Engineer: The target is an acyltransferase, or possibly one domain of it: MIAALWFRAPARARLHALRELYRRFFGENTPDARGRRLLAEWLSPAQFAQFEQYRYFDVIGCDTGKRYRIHYGTAANVHEIDDAGIATMGWCFVPSGFLVPGDVMLAQKIALETDERQALALANRFPPATHSEHFYRRPF

The starting minibinder is: MSRAEQIAQMMFESFKQLARPGYKLVKSELTKIDEDDDSETYEIKLTYEKDDDGLVRVYDTTRPFTVKKQ

The predicted pose of the binder on its target:
Amino acid sequence: MIAALWFRAPARARLHALRELYRRFFGENTPDARGRRLLAEWLSPAQFAQFEQYRYFDVIGCDTGKRYRIHYGTAANVHEIDDAGIATMGWCFVPSGFLVPGDVMLAQKIALETDERQALALANRFPPATHSEHFYRRPF
Amino acid sequence: MSRAEQIAQMMFESFKQLARPGYKLVKSELTKIDEDDDSETYEIKLTYEKDDDGLVRVYDTTRPFTVKKQ
């Protein structure tokens, strides 16, 4: 019995496990935290592992087989990536209402995995940014 | 404000939040650079600085993007 095994664990270990579980599900009861928990329930094991470690996860488009990386956020957070993991195009899916990041990412996952062509037809493209860097010392 | 302008503003605000750790945004520009019957094209330029005890490190990003008029 799983409950019997948990009861026999050292009290310190059981208490730590219960506190970590409680923090994960009830320590934050904001709309944002609830959205993250809902998203986590719908992620595959591989996607959940990505999300826990990187705060993004990859989906495969149902119509083209392309790989998309969905980053934590609500706008400009989806990147089409190649086999090396390099972003080749960005896709902005504008939500029709006010939503928290978890809800938005779940909707994006569902859209790309179940009706990719329509999702992309409604989205706005943004290519990768160009960057430059330099430094200076404050003049006297 | 048109729907395309609203979407461009949302993307602009989202991109401004993408600073490297320790950097702060010091300059931002959103410019409409092209338009046709179906879309508007914008360019965003963002400049970030990190002041490391008198040595100022700077990076900037430039990104064009197109928004459907719908």

Analyst: Every structure and binding outcome here is computed rather than measured.

Engineer: Take R20A/V67F. The binder's Arg20 forms a salt bridge with the target's Glu133, and Val67 grazes the target's Asn124. Is complex formation favoured or disfavoured?

Analyst: Strongly disfavoured, by prediction, with no reliable placement on the target. Alanine cannot keep the salt bridge and phenylalanine adds bulk, so either swap could be responsible.

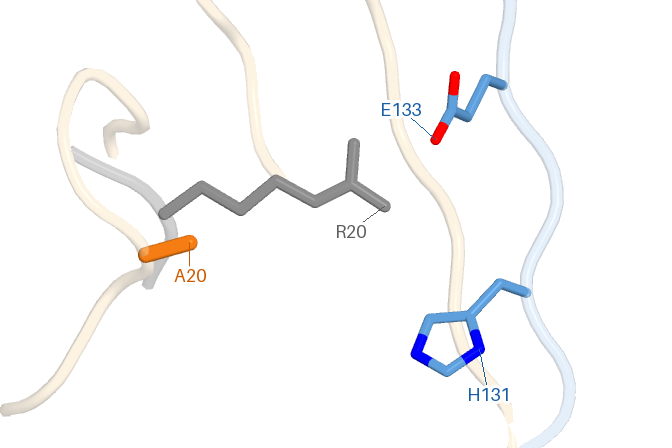
R20A overlaid on the starting pose near the target's His131 and Glu133, with the old side chain gray, the new one orange and target residues blue. The close-ups each come from a single predicted structure, whose polar contacts are dashed; the description keeps to bonds found in a majority of the models.

Engineer: The binder's Met10 rests on the target's Val94 and Pro95, and Leu55 on Phe135 and Arg137. Could M10F/L55K cost it some grip?

Analyst: Yes, the predicted grip loosens greatly, and the docking becomes uncertain. A rigid ring may not fit where methionine bends, and lysine brings positive charge toward the target's Arg137.

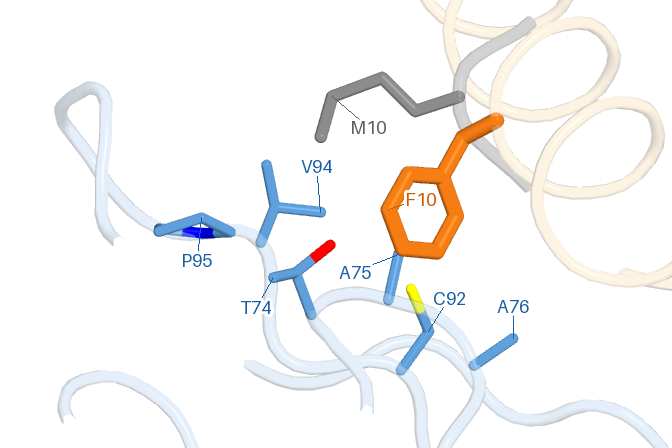
M10F overlaid on the starting pose near the target's Val94 and Pro95.

Engineer: In the binder's third strand, Val58 pairs backbones with the target's His134 and touches Tyr136. Asp60 pairs with and hydrogen-bonds to the target's Ser132, while Thr66 brushes Asn124 and Arg125. Does V58L/D60S/T66Q do anything to binding?

Analyst: Yes, it weakens predicted binding sharply, leaving no dependable pose. Valine and threonine branch close to the backbone, which suits strands, so replacing them may undermine the pairing.

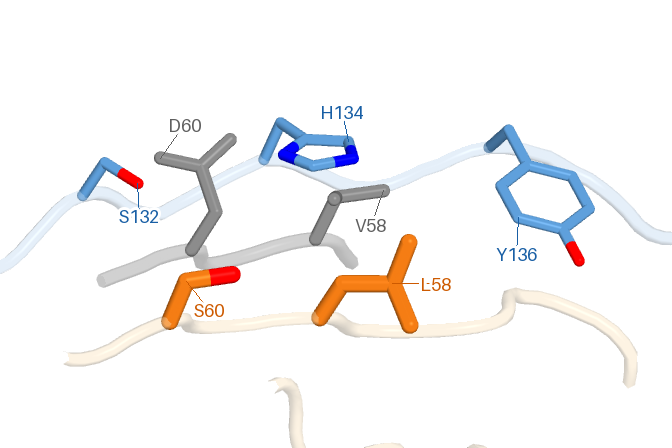
V58L and D60S with the target's Ser132, His134 and Tyr136.

Engineer: Would D51G/D60S/K68Q disrupt binding? Besides Asp60 at the target's Ser132, it replaces Asp51, salt-bridged to the target's Arg138, and Lys68, hydrogen-bonded to the target's Ala121, Ala123 and Asn124.

Analyst: Yes, modelled binding is severely disrupted, and no convincing complex forms. Polar contacts are put at risk all along the interface. D60S has now featured in two large drops, though never alone.

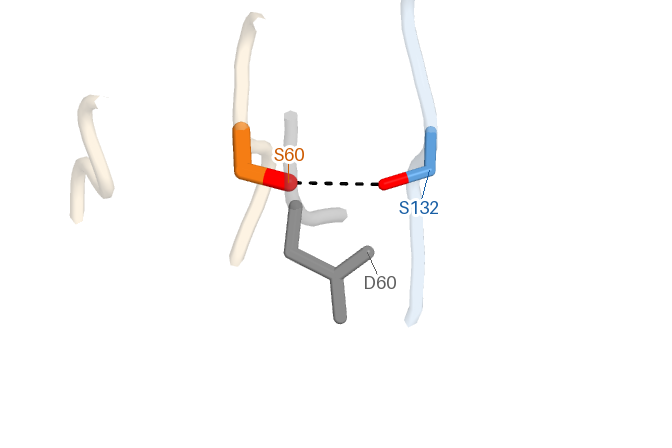
D60S beside the target's Ser132.

Engineer: Is the complex favoured by Q6E/T61Y? The binder's Gln6 has no steady partner, and Thr61 lies against the target's His131.

Analyst: It is predicted to be disfavoured, with an uncertain pose. Tyrosine may be too large there, though the added charge in the binder's first helix could also matter.

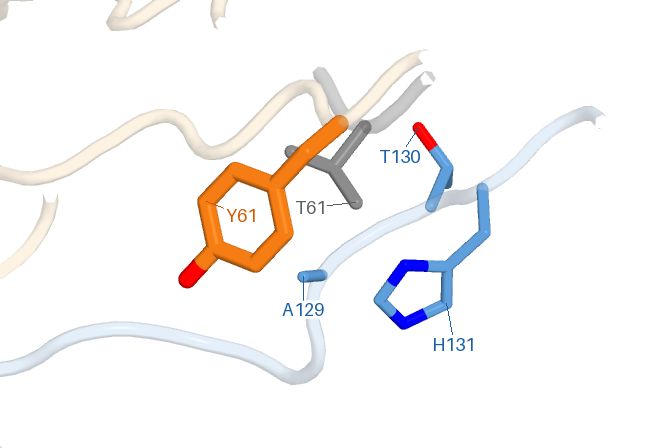
T61Y with the target's Ala129, Thr130 and His131.

Engineer: The binder's Arg63 leans on the target's Phe126 and Ala129 and hydrogen-bonds to the Pro127 backbone. Could R63Q cost any grip?

Analyst: No, the predicted grip tightens greatly, and this variant becomes the incumbent. Glutamine keeps those contacts. The binder's Thr61 gains a hydrogen bond to the target's His131, Pro64 meets Pro127, and Thr66 pairs backbones with Arg125. The binder's Arg20 loses its salt bridge, and Asp60 keeps only its backbone pairing. A shorter, neutral side chain probably lets the strand settle closer.

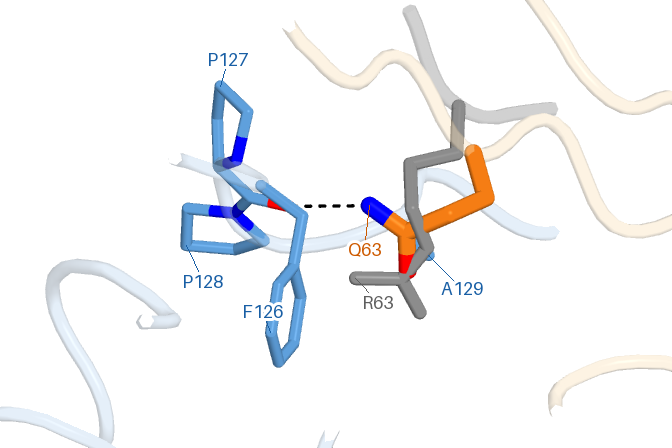
R63Q beside the target's Phe126 through Ala129.

Engineer: The binder's Lys68 now hydrogen-bonds to the backbones of the target's Leu120, Ala121 and Ala123, and also to Asn124. Does K68Y do anything?

Analyst: Yes, it weakens computed binding greatly. Tyrosine merely skims the target's Arg125, and the binder's Thr61 loses its hydrogen bond. Lysine likely caps the end of a target helix, where exposed carbonyl oxygens welcome a positive amine.

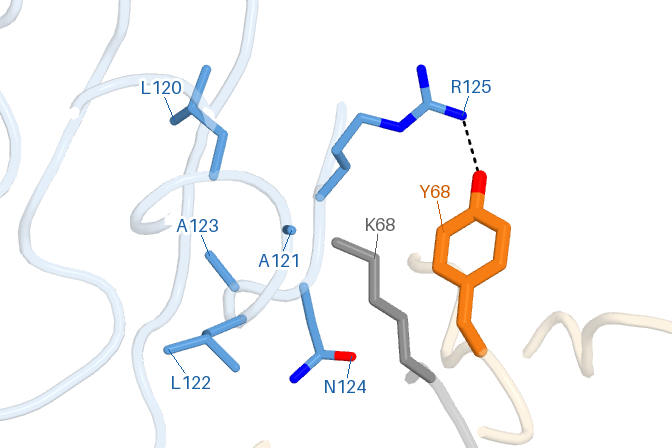
K68Y beside the target's Leu120 through Arg125.

Engineer: Would F15Y/L55I disrupt binding? The binder's Phe15 sits on the target's Ala76 and Phe126, and Leu55 on Phe135 and Arg137.

Analyst: Yes, predicted binding suffers badly, with no trustworthy pose. Both swaps look mild, but one may bury a hydroxyl in a nonpolar patch and the other shifts a branch point.

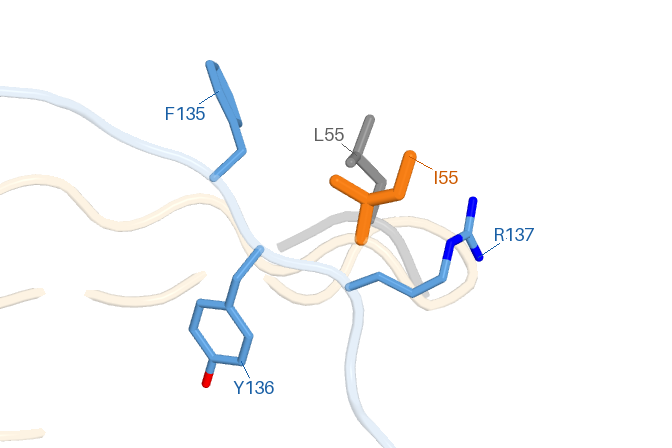
L55I with the target's Phe135, Tyr136 and Arg137.

Engineer: The binder's Val56, Val58 and Asp60 pair with the target's Tyr136, His134 and Ser132, and both valines touch Tyr136. Is the complex favoured by V56Y/V58Y/D60Q?

Analyst: Disfavoured, in the prediction. The pairing survives, and the new tyrosines at 56 and 58 hydrogen-bond to the target's Arg138 and Tyr136 respectively. The binder's Asp51 loses its salt bridge, perhaps crowded out. Extra contacts need not mean a better design.

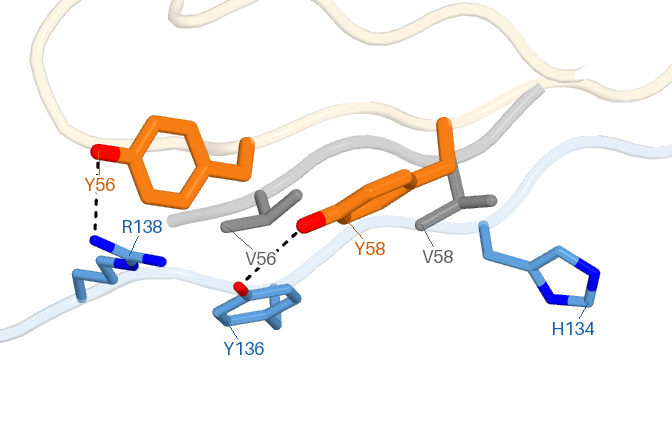
V56Y and V58Y with the target's His134, Tyr136 and Arg138.

Engineer: Could D51G/T61V/V67A cost some grip? The binder's Asp51 bridges to the target's Arg138, Thr61 touches and hydrogen-bonds to His131, and Val67 grazes Asn124.

Analyst: Yes, the modelled grip loosens. Gly51 offers the target's Arg138 only a backbone hydrogen bond, Val61 touches His131 without bonding, and Ala67 remains marginal. The lost polar contacts, or glycine's flexibility in a strand, may explain it.

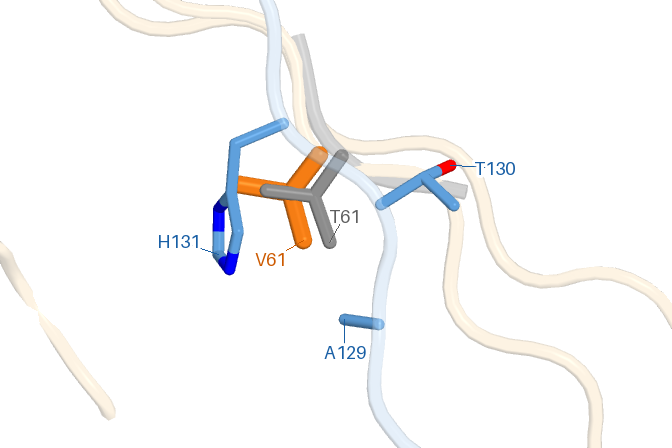
T61V with the target's Ala129, Thr130 and His131.

Engineer: Does F15Y/V56I/T62S do anything? The binder's Phe15 contacts the target's Ala76 and Phe126, while Val56 and Thr62 pair with Tyr136 and Thr130.

Analyst: Yes, it weakens predicted binding drastically, and the placement is unreliable. F15Y again accompanies a large drop, making its hydroxyl a suspect, although the strand swaps could contribute.

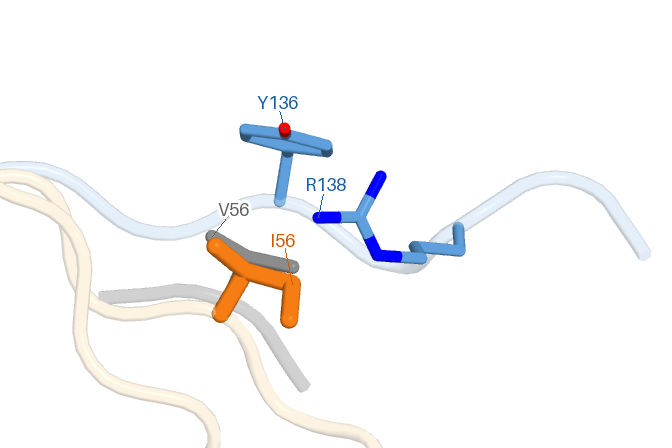
V56I overlaid on the incumbent's pose near the target's Tyr136 and Arg138.

Engineer: Would M11R/Q63E disrupt binding? The binder's Met11 rests on the target's Cys92, and Gln63 holds Phe126, Ala129 and the Pro127 backbone.

Analyst: Yes, computed binding is heavily disrupted, with no settled pose. Both swaps put charge against largely nonpolar surface, and glutamate cannot donate a hydrogen bond to a backbone carbonyl.

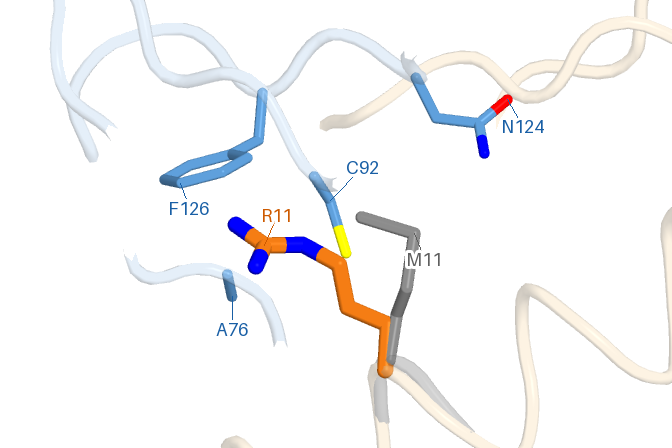
M11R overlaid on the incumbent's pose near the target's Ala76, Cys92 and Phe126.

Engineer: The binder's Ser14 now just brushes the target's Ala75, and Phe65 lies on Phe126. Is the complex favoured by S14A/F65M?

Analyst: Favoured, by prediction, so both swaps enter the incumbent. The contacts are essentially unchanged and don't explain the gain. Alanine may steady the binder's helix, or methionine may fit more easily.

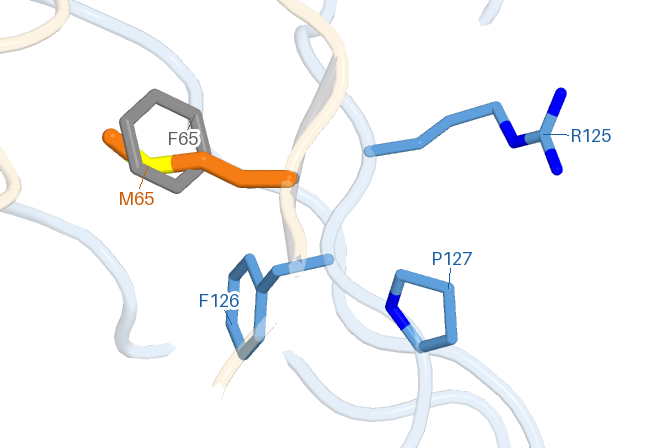
F65M with the target's Arg125, Phe126 and Pro127.

Engineer: Could I44A/T61V/T66I cost some grip? The binder's Ile44 has no lasting target contact, Thr61 touches the target's His131, and Thr66 pairs with Arg125.

Analyst: No, the predicted grip tightens, and all three carry forward. Ile66 keeps the pairing and adds packing against the target's Arg125 and Pro127, plausibly because it is larger, nonpolar and still suited to a strand. Val61 stays on the target's His131, the binder's Arg20 regains its salt bridge, and Met65 eases off the target's Phe126. T61V also appeared in a weaker variant, so its own effect is unclear.

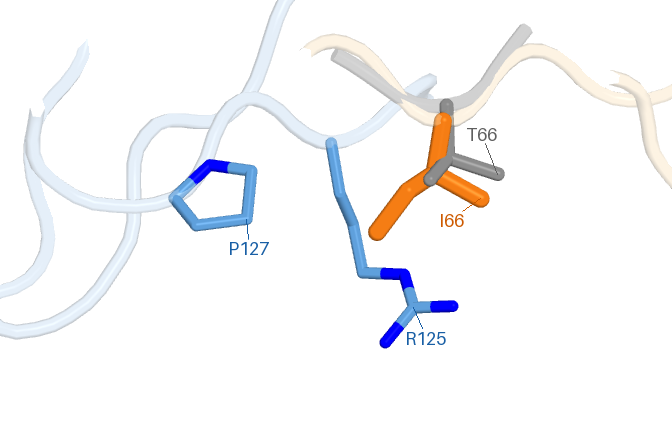
T66I with the target's Arg125 and Pro127.

Engineer: Does Q63L do anything? The binder's Gln63 still touches the target's Phe126 and Ala129 and bonds to the Pro127 backbone.

Analyst: Yes, it weakens modelled binding. Leucine keeps the packing but loses the hydrogen bond. Since arginine made that bond yet fared worse than glutamine, the position seems to prefer a neutral donor of moderate length.

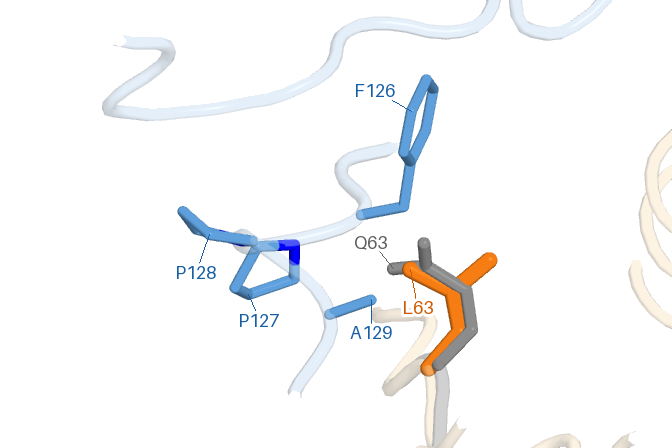
Q63L beside the target's Phe126 through Ala129.

Engineer: Would M65D/K68Y disrupt binding? The binder's Met65 skims the target's Arg125 and Phe126, and Lys68 bonds to Leu120, Ala121, Ala123 and Asn124.

Analyst: Yes, predicted binding is severely disrupted, without a credible pose. K68Y did great harm alone and may suffice here, though aspartate near an aromatic ring could add to it.

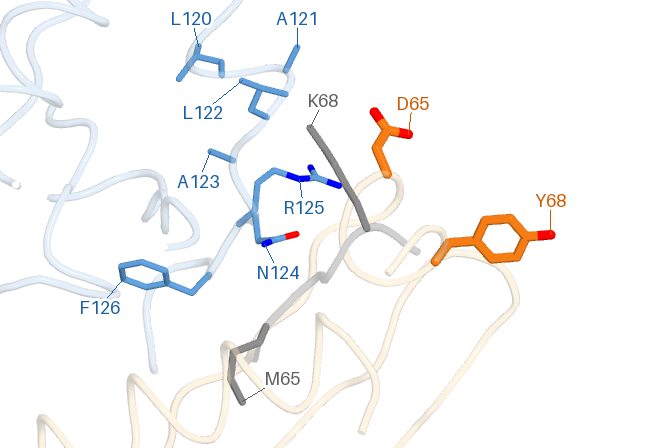
M65D and K68Y overlaid on the incumbent's pose beside the target's Leu120 through Phe126.

Engineer: The binder's Asp51 bridges to the target's Arg138, and Arg57 grazes His134 and Phe135. Is the complex favoured or disfavoured by D51R/R57A?

Analyst: Neither; predicted formation is about the same, and the incumbent stays. Arg51 puts like charge near the target's Arg138, but Ala57 settles on Phe135 and the binder's Tyr23 gains a hydrogen bond to Glu133. These effects may cancel, or the salt bridge may matter little.

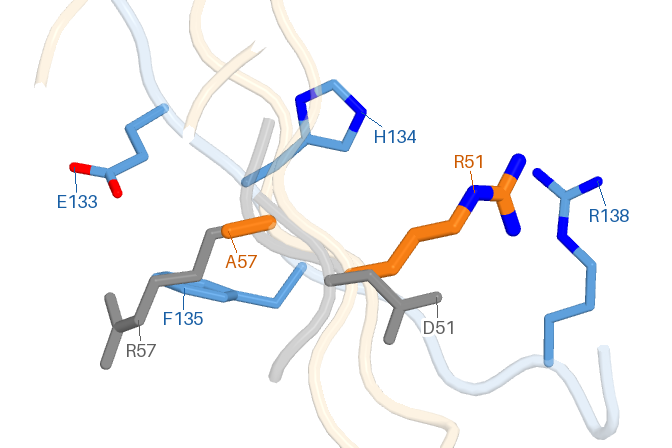
D51R and R57A with the target's Glu133, His134, Phe135 and Arg138.

Engineer: Which design comes out best overall?

Analyst: The one carrying S14A/I44A/T61V/R63Q/F65M/T66I, predicted to bind far better than the start, with a confidently modelled interface: MSRAEQIAQMMFEAFKQLARPGYKLVKSELTKIDEDDDSETYEAKLTYEKDDDGLVRVYDVTQPMIVKKQ

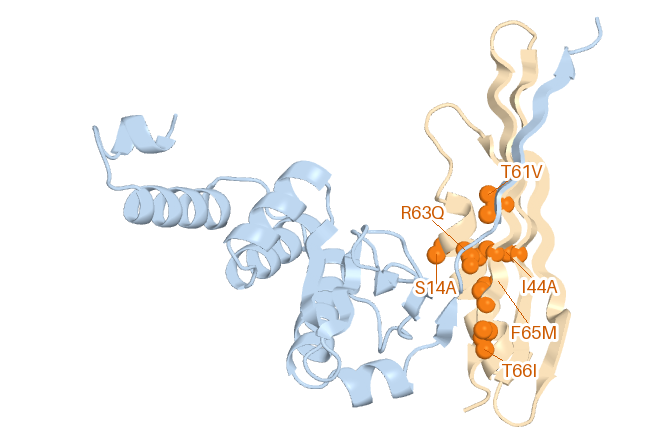
The final complex, with the target pale blue, the binder pale orange and side chains that differ from the start as orange spheres.

Engineer: What does this target want from a binder?

Analyst: The predictions favour a strand that pairs with the target between Arg125 and Arg138, through binder positions 54, 56, 58, 60, 62 and 66. Valines at 56 and 58 suit it, as does isoleucine at 66. The clearest preferences, from single swaps, are glutamine at 63 for the target's Pro127 backbone and lysine at 68 for the helix end around its Ala121.

The binder's first helix supplies nonpolar packing: Ile7 and Met10 on the target's Val94 and Pro95, and Met11 and Phe15 around its Cys92, Ala76 and Phe126. The binder's Arg20 and Asp51 provide salt bridges, though neither appears indispensable.

The predictions argue against tyrosine at 68, and against arginine or leucine at 63. More tentatively, since those swaps came in groups, they discourage charge or hydroxyls in the nonpolar patch, serine at 60, and bulky rings at 56, 58 or 61.